Side-chain swaps in a minibinder against a HamA domain protein

The target was the anti-bacteriophage protein A/HamA C-terminal domain-containing protein.

Target sequence: MFSEDWSKHIKIDRKLILDQLNQHFLEWDDKLTLRFFTIKPSGTQIIFNGLNSVLHTSLPHYIYGEDDIKRNGEMWAGLNANGKFGLKNPKTDGKYGELLLFVLVESILGCKMVAHKIKSLTNIRDQIKGGDGIFIGDYQFKSEKYPAYLIGESKVTTTLTKALKEALISIERFHSAYFVNDFLDDELIVAKEFLSVTNTNLDELYDRLTPSSKIFKHQSLVHPILLMYSTSNFEKLQKDSASMEILENAISESINGKEKEYLNKINKELDNYSEIKKVYLDFFILPCKSVDEFRDLMYKKIHGVPYLYNVKENKVN

Starting binder sequence: MEEPLTPDQEATISGFSYYLPYFMQRGVDLDEHAGDIQAFIDSHENPELRRILRELFDLFRRRR

Modelled complex:
């Protein structure tokens, strides 16, 4: 039986991200949860400064396990986190979206990240560099809570349709490998560093992530999914709005009443899949002015200098 | 001429410049942590990186 309240191990301050976002709706359909957010304006401008500062402040808790931070100190974690993150090309590396998803899941869902997904067996020592998170906790769906393990997915791309399609393809690949078994067992093994440093019940943590265990079989599987994409609508609304209040009202009006439209778009795409319809999907929808600007500004925040693109080596057709 | 800093070394400098003021704003006394901060600085093999970090540390310690 589940004895540990994993929400108590969350050390990031949920107020930080909630102060940067406006939630416009929360909708349910079957096993879907749809959450629609926009970035709060700064005056008459929708900019990334506040959001990216929250991500930067949260970075040590994305990089390091909480027992490591407790043992070595928050100063140690802060001083070392930027260098460990190690992005090379902000346009092709998904780490900023993965970091944002980490903050959203811990702050809004109250589920604790306990590992990063293993990206490569040859880079086990570098697995803490990135990857969508693996979380555990009590997942809220409508009025009920379920013991859950959560496997994150994040897409930061040019359109909602592209983000949605890419996310579902990736989740389908996970479920296909999951039911073939041996690969999934290796993929779901919690990173040794996270397990070895927690003061929580290690047997319960291990069993919650071990497919053959009894505890694992009594959990719901949840995919928290970040879909962050570009829209030109916000630049128009900025130009047309003389105050922050007018701008926030205009944004809210452009979104309110469209809940069914977004649900229908997701359900239409889900009709191409059978396996992922049977698990919980929790969507974080976040339109912004430019995902390229988000990534470039995040790179500059982490490194202190702009990224210098090498067209010959980093050509993306 | 010295080689340009690597992206990881640039990130280290940026993190140092972000997190030390962040902790100072929360009431942390850098003098009480000076040993740990100096050990972090000295752990880096690149002498130019160590010099930059020492200069930043000295600047932040004077900014009570």
């Amino acid at each position: 039986m589940f004895s540990e309240d994993w929400s108590k191990h969350i050390k990031i301050d949920r107020k930080l991200i909630l102060d940067q976002l406006n939630q416009h709706f929360l909708e349910w359909d079957d096993k879907l949860t749809l959450r629609f957010f926009t970035i709060k304006p700064s005056g008459t401008q929708i900019i990334f400064n506040g959001l990216n500062s929250v991500l930067h402040t949260s970075l040590p808790h994305y990089i390091y396990g909480e027992d490591d931070i407790k043992r070595n100190g928050e100063m140690w974690a802060g001083l070392n986190a930027n260098g460990k993150f190690g992005l090379k090309n902000p346009k092709t590396d998904g780490k900023y979206g993965e970091l944002l998803l980490f903050v959203l899941v811990e702050s809004i869902l109250g589920c604790k990240m306990v590992a990063h997904k293993i990206k490569s067996l040859t880079n086990i020592r570098d697995q803490i560099k990135g990857g969508d998170g693996i979380f555990i906790g009590d997942y809220q769906f409508k009025s009920e809570k379920y013991p859950a393990y959560l496997i994150g997915e994040s897409k930061v791309t040019t359109t909602l349709t592209k983000a949605l399609k890419e996310a579902l393809i990736s989740i389908e690949r996970f479920h296909s490998a999951y039911f073939v078994n041996d690969f999934l067992d290796d993929e779901l093994i919690v990173a040794k560093e996270f397990l070895s440093v927690t003061n929580t019940n290690l047997d319960e943590l291990y069993d919650r992530l071990t497919p053959s265990s009894k505890i694992f079989k009594h959990q719901s599987l949840v995919h928290p999914i970040l879909l962050m994409y570009s829209t030109s609508n916000f630049e128009k609304l900025q130009k047309d709005s003389a105050s922050m209040e007018i701008l926030e009202n205009a944004i809210s009006e452009s979104i309110n009443g469209k809940e069914k439209e977004y649900l229908n778009k997701i359900n239409k795409e889900l009709d191409n899949y059978s396996e992922i319809k049977k698990v919980y999907l929790d969507f974080f929808i976040l339109p912004c002015k430019s995902v390229d600007e988000f990534r470039d500004l995040m790179y500059k925040k982490i490194h202190g200098v702009p990224y210098l693109y090498n067209v010959k080596e980093n050509k993306v057709n | 001429m010295e080689e340009p800093l690597t992206p990881d070394q640039e990130a280290t400098i940026s993190g140092f410049s972000y997190y030390l003021p962040y902790f100072m704003q929360r009431g942390v006394d850098l003098d009480e942590h000076a040993g740990d901060i100096q050990a972090f600085i000295d752990s880096h093999e690149n002498p130019e990186l160590r010099r930059i970090l020492r200069e930043l540390f000295d600047l932040f310690r004077r900014r009570r």

All structures and binding effects described here were predicted by computation, and none was measured in a laboratory.

The first candidate swapped Y to F at position 18, in the binder's first helix. With this swap, the binder was predicted to hold the target about as tightly as before. Y18 had rested against target H56 and hydrogen-bonded to T57 and the backbone of S53. Phenylalanine, lacking the hydroxyl, kept only the H56 packing, which suggested that those bonds added little. The starting design remained the parent, the best design so far and the base for further swaps.

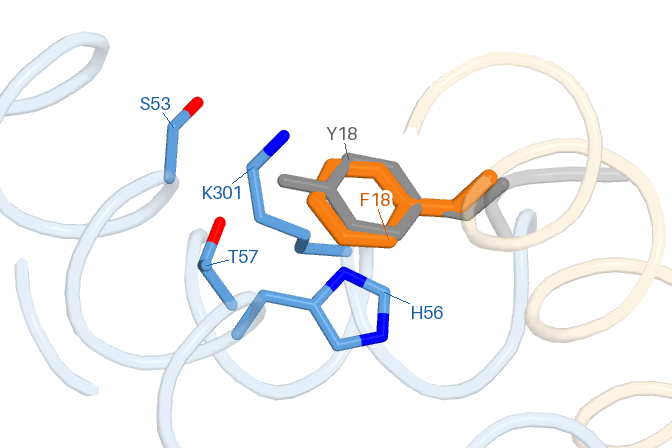
Y to F at binder position 18, with the old side chain in gray, the new one in orange, and target S53, H56, T57 and K301 in blue. Each close-up shows one of several predicted models, with close polar atoms joined by dashes; a bond that most other predictions lack is treated as absent in the text.

The next candidate combined Y to F at position 18, F to M at position 23 and D to E at position 36. Its predicted affinity was lower than the parent's. The F23 ring had lain against target E74 and M75, whereas methionine only grazed M75. Binder F18 met target H56, T57 and K301, binder E36 made only glancing contact, and binder Y19 shifted from target H56 toward E74 and M75. Losing the F23 ring was a plausible cause, though that swap was not tested alone.

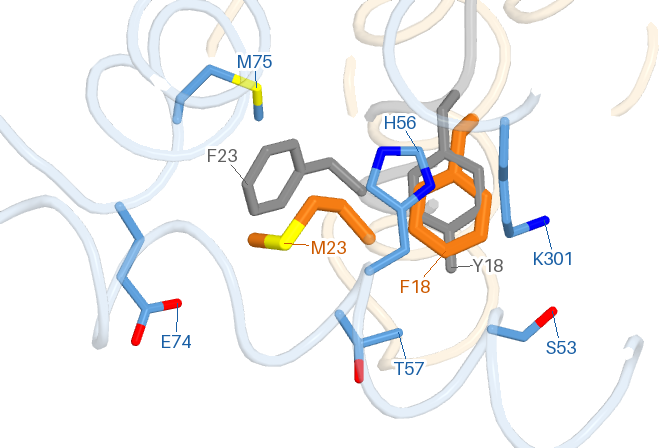
Y to F at position 18 and F to M at position 23, with target H56, T57, E74 and M75.

A variant with S to A at position 14 was built from the parent. In the model it was neither clearly stronger nor weaker as a binder. Alanine gave up serine's hydrogen bonds to the backbone of target K301 and I302 but stayed against H303, so a small side chain seemed sufficient. The parent was kept.

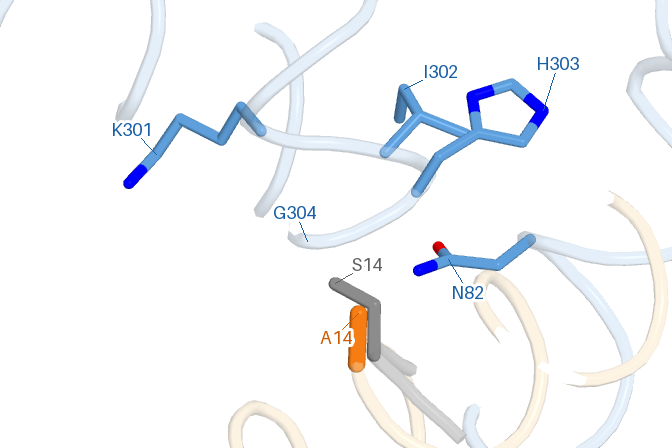
S to A at position 14, beside target K301, I302 and H303.

As far as predicted binding went, S to I at position 14 was detrimental. Isoleucine traded the serine's hydrogen bonds for packing against target I302, H303 and G304. Meanwhile, binder Y18 lost its bond to target S53, and binder Y19 its packing against target H56. Since alanine had been tolerated, the likelier problem was branched bulk nudging the helix out of place.

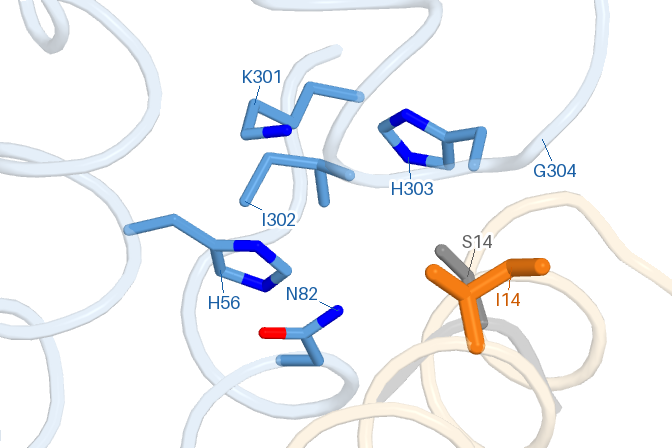
S to I at position 14, with target H56 and K301 through G304.

From what the model said, Y to R at position 22 together with F to W at position 23 likely diminished binding a great deal. In the parent, Y22 lay against target T57, and F23 against target E74 and M75. The candidate could not be placed reliably on the target, leaving no new contacts to explain the loss.

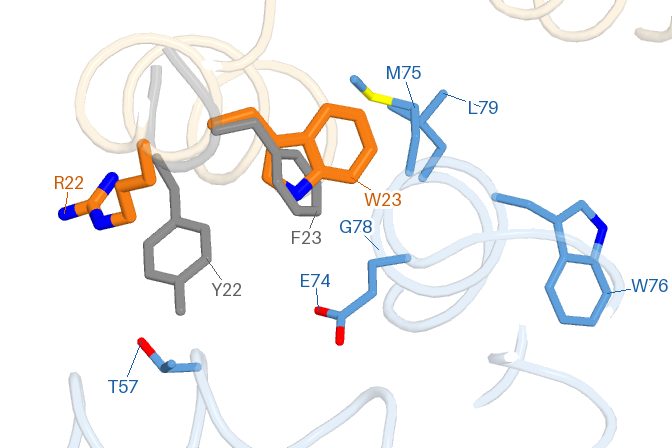
Y to R at position 22 and F to W at position 23, laid onto the parent's pose near target T57, E74 and M75.

With P to I at position 7, E to Y at position 10 and Y to F at position 18, the binder was predicted to bind more tightly. P7 and E10 had only brushed the target. Now I7 nestled against target L87, H303 and N314, Y10 against target V305, and F18 against target H56, T57 and K301. Binder A11 gained a backbone-to-backbone hydrogen bond with target H303, while binder S14 lost its bond to target I302 and its H303 packing. As F18 alone had changed little, added hydrophobic contact at positions 7 and 10 probably mattered. This candidate became the parent.

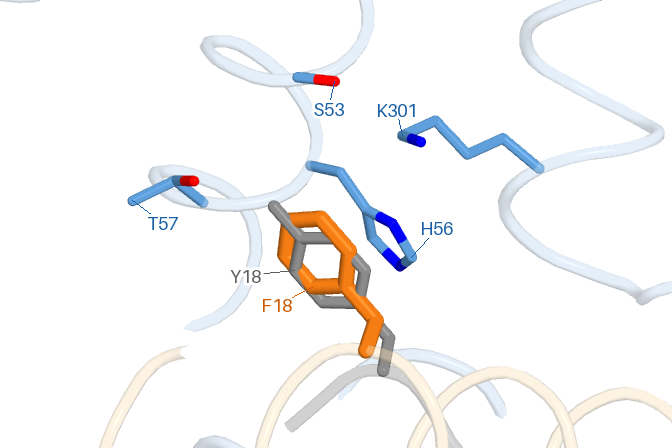
Y to F at position 18, with target S53, H56, T57 and K301.

Next came I to E at position 7, and the computed affinity was lower than the new parent's. Glutamate still touched target L87 and formed a salt bridge with K312, but no longer packed against H303 or N314. A charge pair, which must compete with water, apparently did not repay the lost packing. Binder I7 stayed.

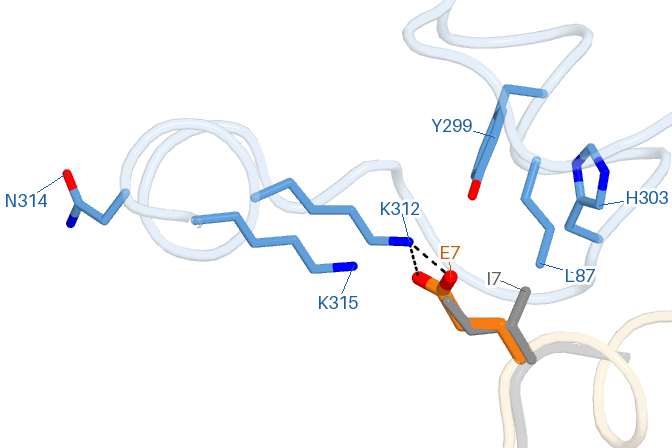
I to E at position 7, among target L87, H303, K312 and N314.

A variant with F to H at position 18 and Y to W at position 19 was built from the parent. It was predicted to be by far the weaker binder. H18 kept contact with target H56 and hydrogen-bonded to T57, but lost K301. W19 left target H56, bonding instead to the backbone of G78, and binder L20 came away from target L79. The larger indole may have disturbed the helix's seating, though the more polar histidine could also have contributed.

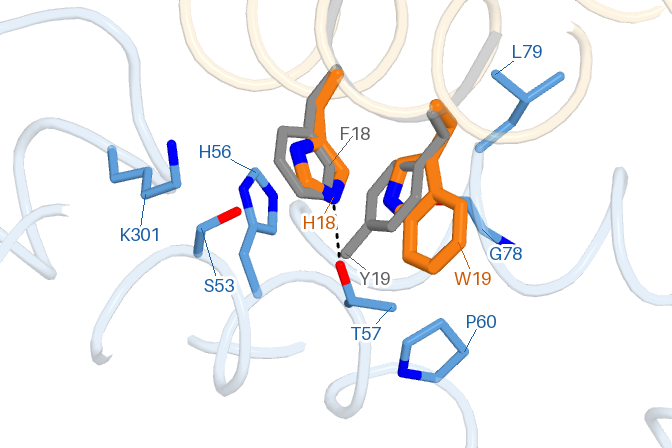
F to H at position 18 and Y to W at position 19, with target H56, T57, P60 and G78.

For modelled binding, H to Y at position 33 plus D to E at position 36, both in the second helix, was beneficial. Tyrosine leaned on target M75 as histidine had. D36 had made no lasting contact, whereas glutamate, a methylene longer, reached M75 too. Fuller cover of that methionine may explain the gain, but neither swap was isolated, and E36 had also appeared in an earlier losing candidate. Both were carried forward.

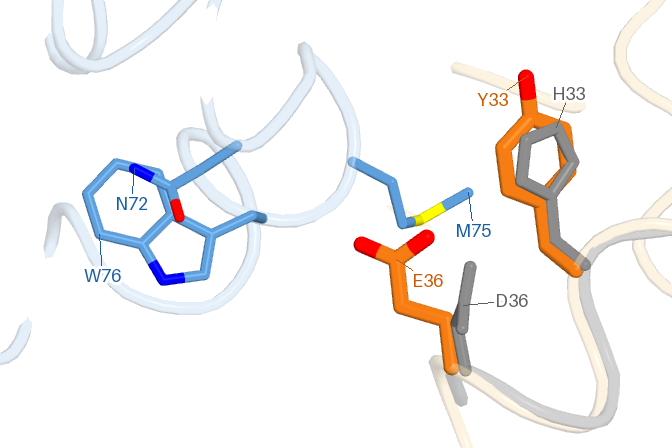
H to Y at position 33 and D to E at position 36, near target N72, M75 and W76.

According to the model, S to A at position 14, repeated on this parent, likely had little effect on binding. The hydrogen bond to the backbone of target K301 disappeared, and alanine only skimmed the nearby surface. The hydroxyl again looked dispensable, and the parent kept S14.

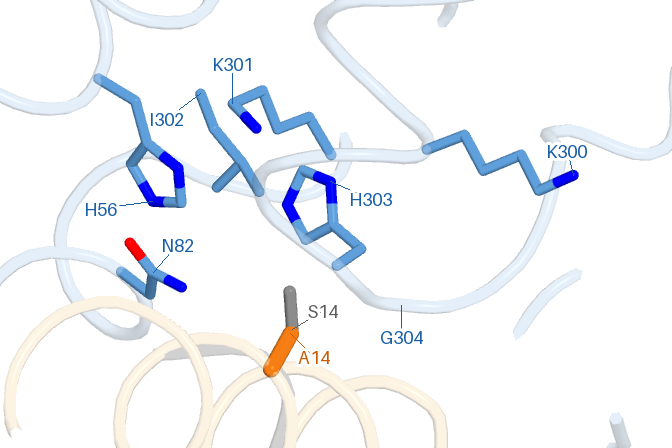
S to A at position 14, with target N82 and K300 through G304.

With F to Y at position 16, R to F at position 26 and F to Y at position 40, the binder was expected to bind far less tightly. Binder F16 and F40 had both pressed against target L79, while binder R26 had lightly touched target D13. No dependable complex emerged. Hydroxyls beside a leucine could be costly to bury, but their effect could not be separated from that of replacing the arginine.

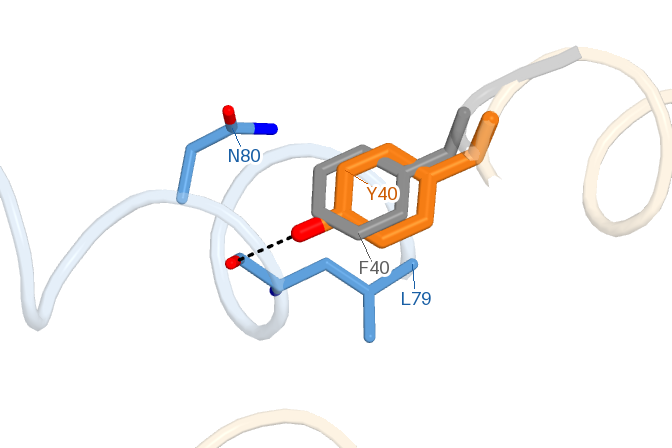
F to Y at position 40, beside target L79 and N80.

Another candidate paired S to Y at position 14 with L to W at position 30. Its computed affinity fell far below the parent's. S14 had bonded to the backbone of target K301, and L30 had just reached target M75. The new binding arrangement was too uncertain to read. Crowding at position 14 would fit the isoleucine result, although the tryptophan might share the blame.

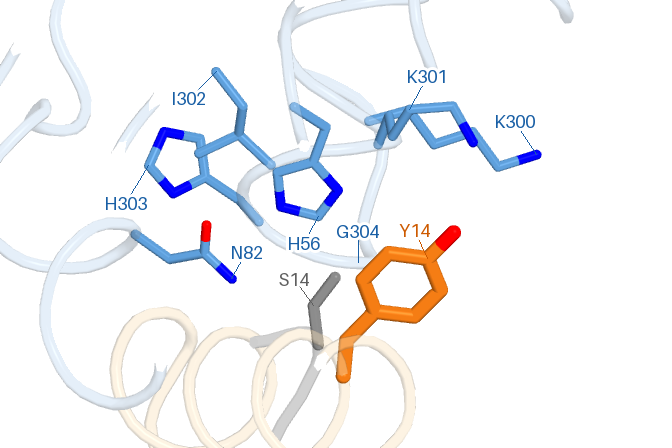
S to Y at position 14, with target H56, N82 and K300 through G304.

A variant carrying Y to E at position 10 and Y to N at position 19 was made from the parent. It was much the weaker binder in the prediction, with no trustworthy placement on the target. Y10 had covered target V305. Y19 had fitted among target H56, P60 and G78 while bonding to the H56 backbone. Smaller polar side chains presumably could not stand in for those rings.

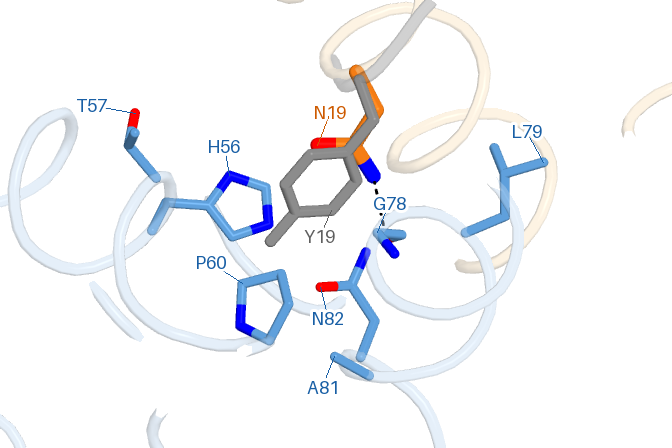
Y to N at position 19, among target H56, P60 and G78.

In terms of predicted binding, D to Q at position 8 was beneficial. Aspartate had scarcely met target L87, whereas glutamine packed against it. A longer, uncharged side chain probably made a better neighbor for the leucine. This candidate became the parent.

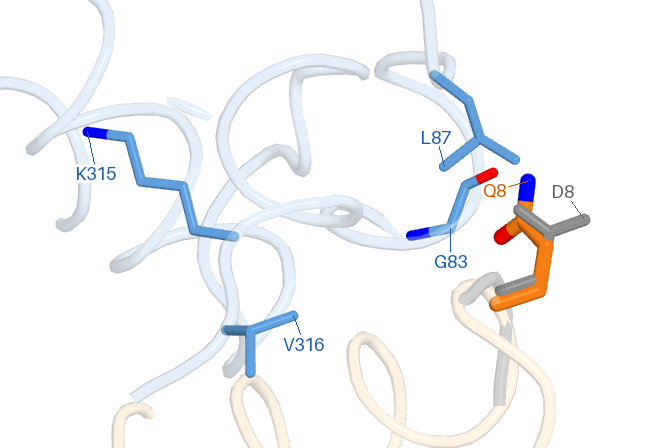
D to Q at position 8, near target G83 and L87.

The model indicated that Y to Q at position 10, G to F at position 15 and F to H at position 18 together likely weakened binding severely. The swaps removed the ring on target V305, put bulk where glycine had sat close to target N82, and set a more polar ring by target H56, T57 and K301. A clash at position 15 was plausible, but the complex was too uncertain to confirm it.

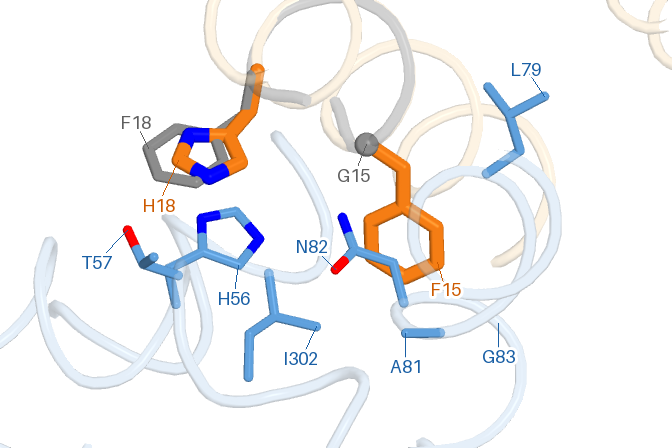
G to F at position 15 and F to H at position 18, laid onto the parent's pose near target H56, T57 and N82.

With Y to N at position 10, L to F at position 20 and E to S at position 36, the binder was predicted to bind less tightly. N10 still met target V305, F20 kept the leucine's contacts with target M75 and L79, and binder Q8 gained a bond to the backbone of target G83. However, E36 in this parent had both packed against target M75 and bonded to the W76 backbone, and serine did neither. That loss was the most visible explanation, though the other swaps were not ruled out.

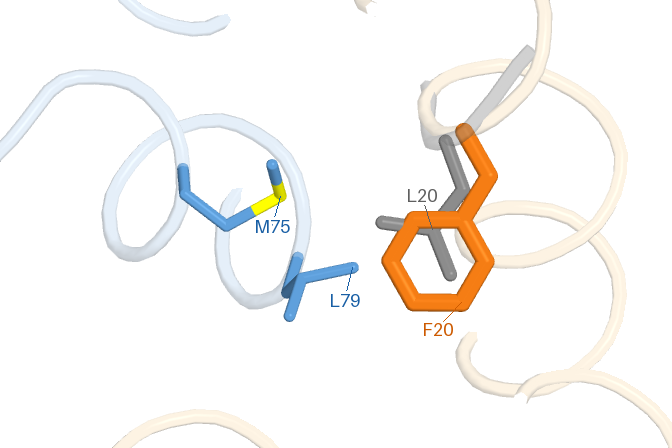
L to F at position 20, with target M75 and L79.

The best design overall was the candidate that introduced Q8, and its predicted binding was far better than the starting design's. It carried I7, Q8, Y10, F18, Y33 and E36.

Final binder sequence: MEEPLTIQQYATISGFSFYLPYFMQRGVDLDEYAGEIQAFIDSHENPELRRILRELFDLFRRRR

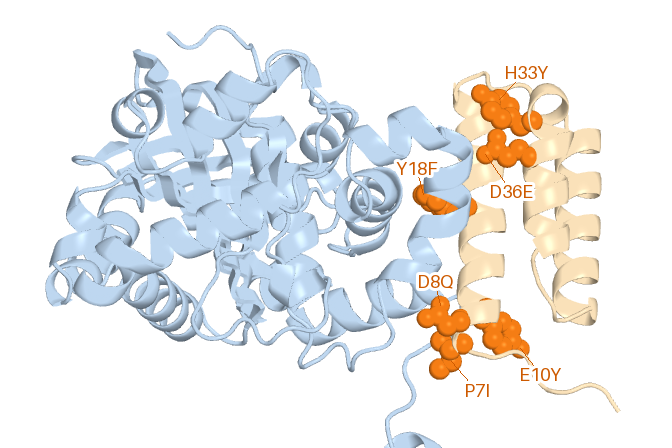
The final complex, with the target in pale blue, the binder in pale orange and the side chains that differ from the start as orange spheres.

Taken together, the predictions favored broad, largely hydrophobic packing. Early in the binder's first helix, they preferred uncharged side chains with some reach: I7 and Q8 on target L87, and Y10 on target V305. Beside these, the backbone of binder A11 bonded to target N82 and H303. Aromatic rings carried the middle of the interface, with binder F18, Y19 and Y22 around target H56, T57 and P60, and binder F23 on target E74, M75 and G78. Binder R26 formed a salt bridge with target D13 in the final model, though its value was never isolated. Target M75 was covered by binder L20, Y33, I37 and the long side chain of E36, and target L79 by binder F16, L20 and F40.

The predictions also favored keeping binder position 14 small, as serine or alanine, and avoiding glutamate at position 7 even when it gained a salt bridge. Less certainly, because the swaps came in groups, they disfavored bulk at position 15, histidine at 18, added hydroxyls at 16 and 40, and the replacements tried for binder Y10, Y19, Y22 and F23.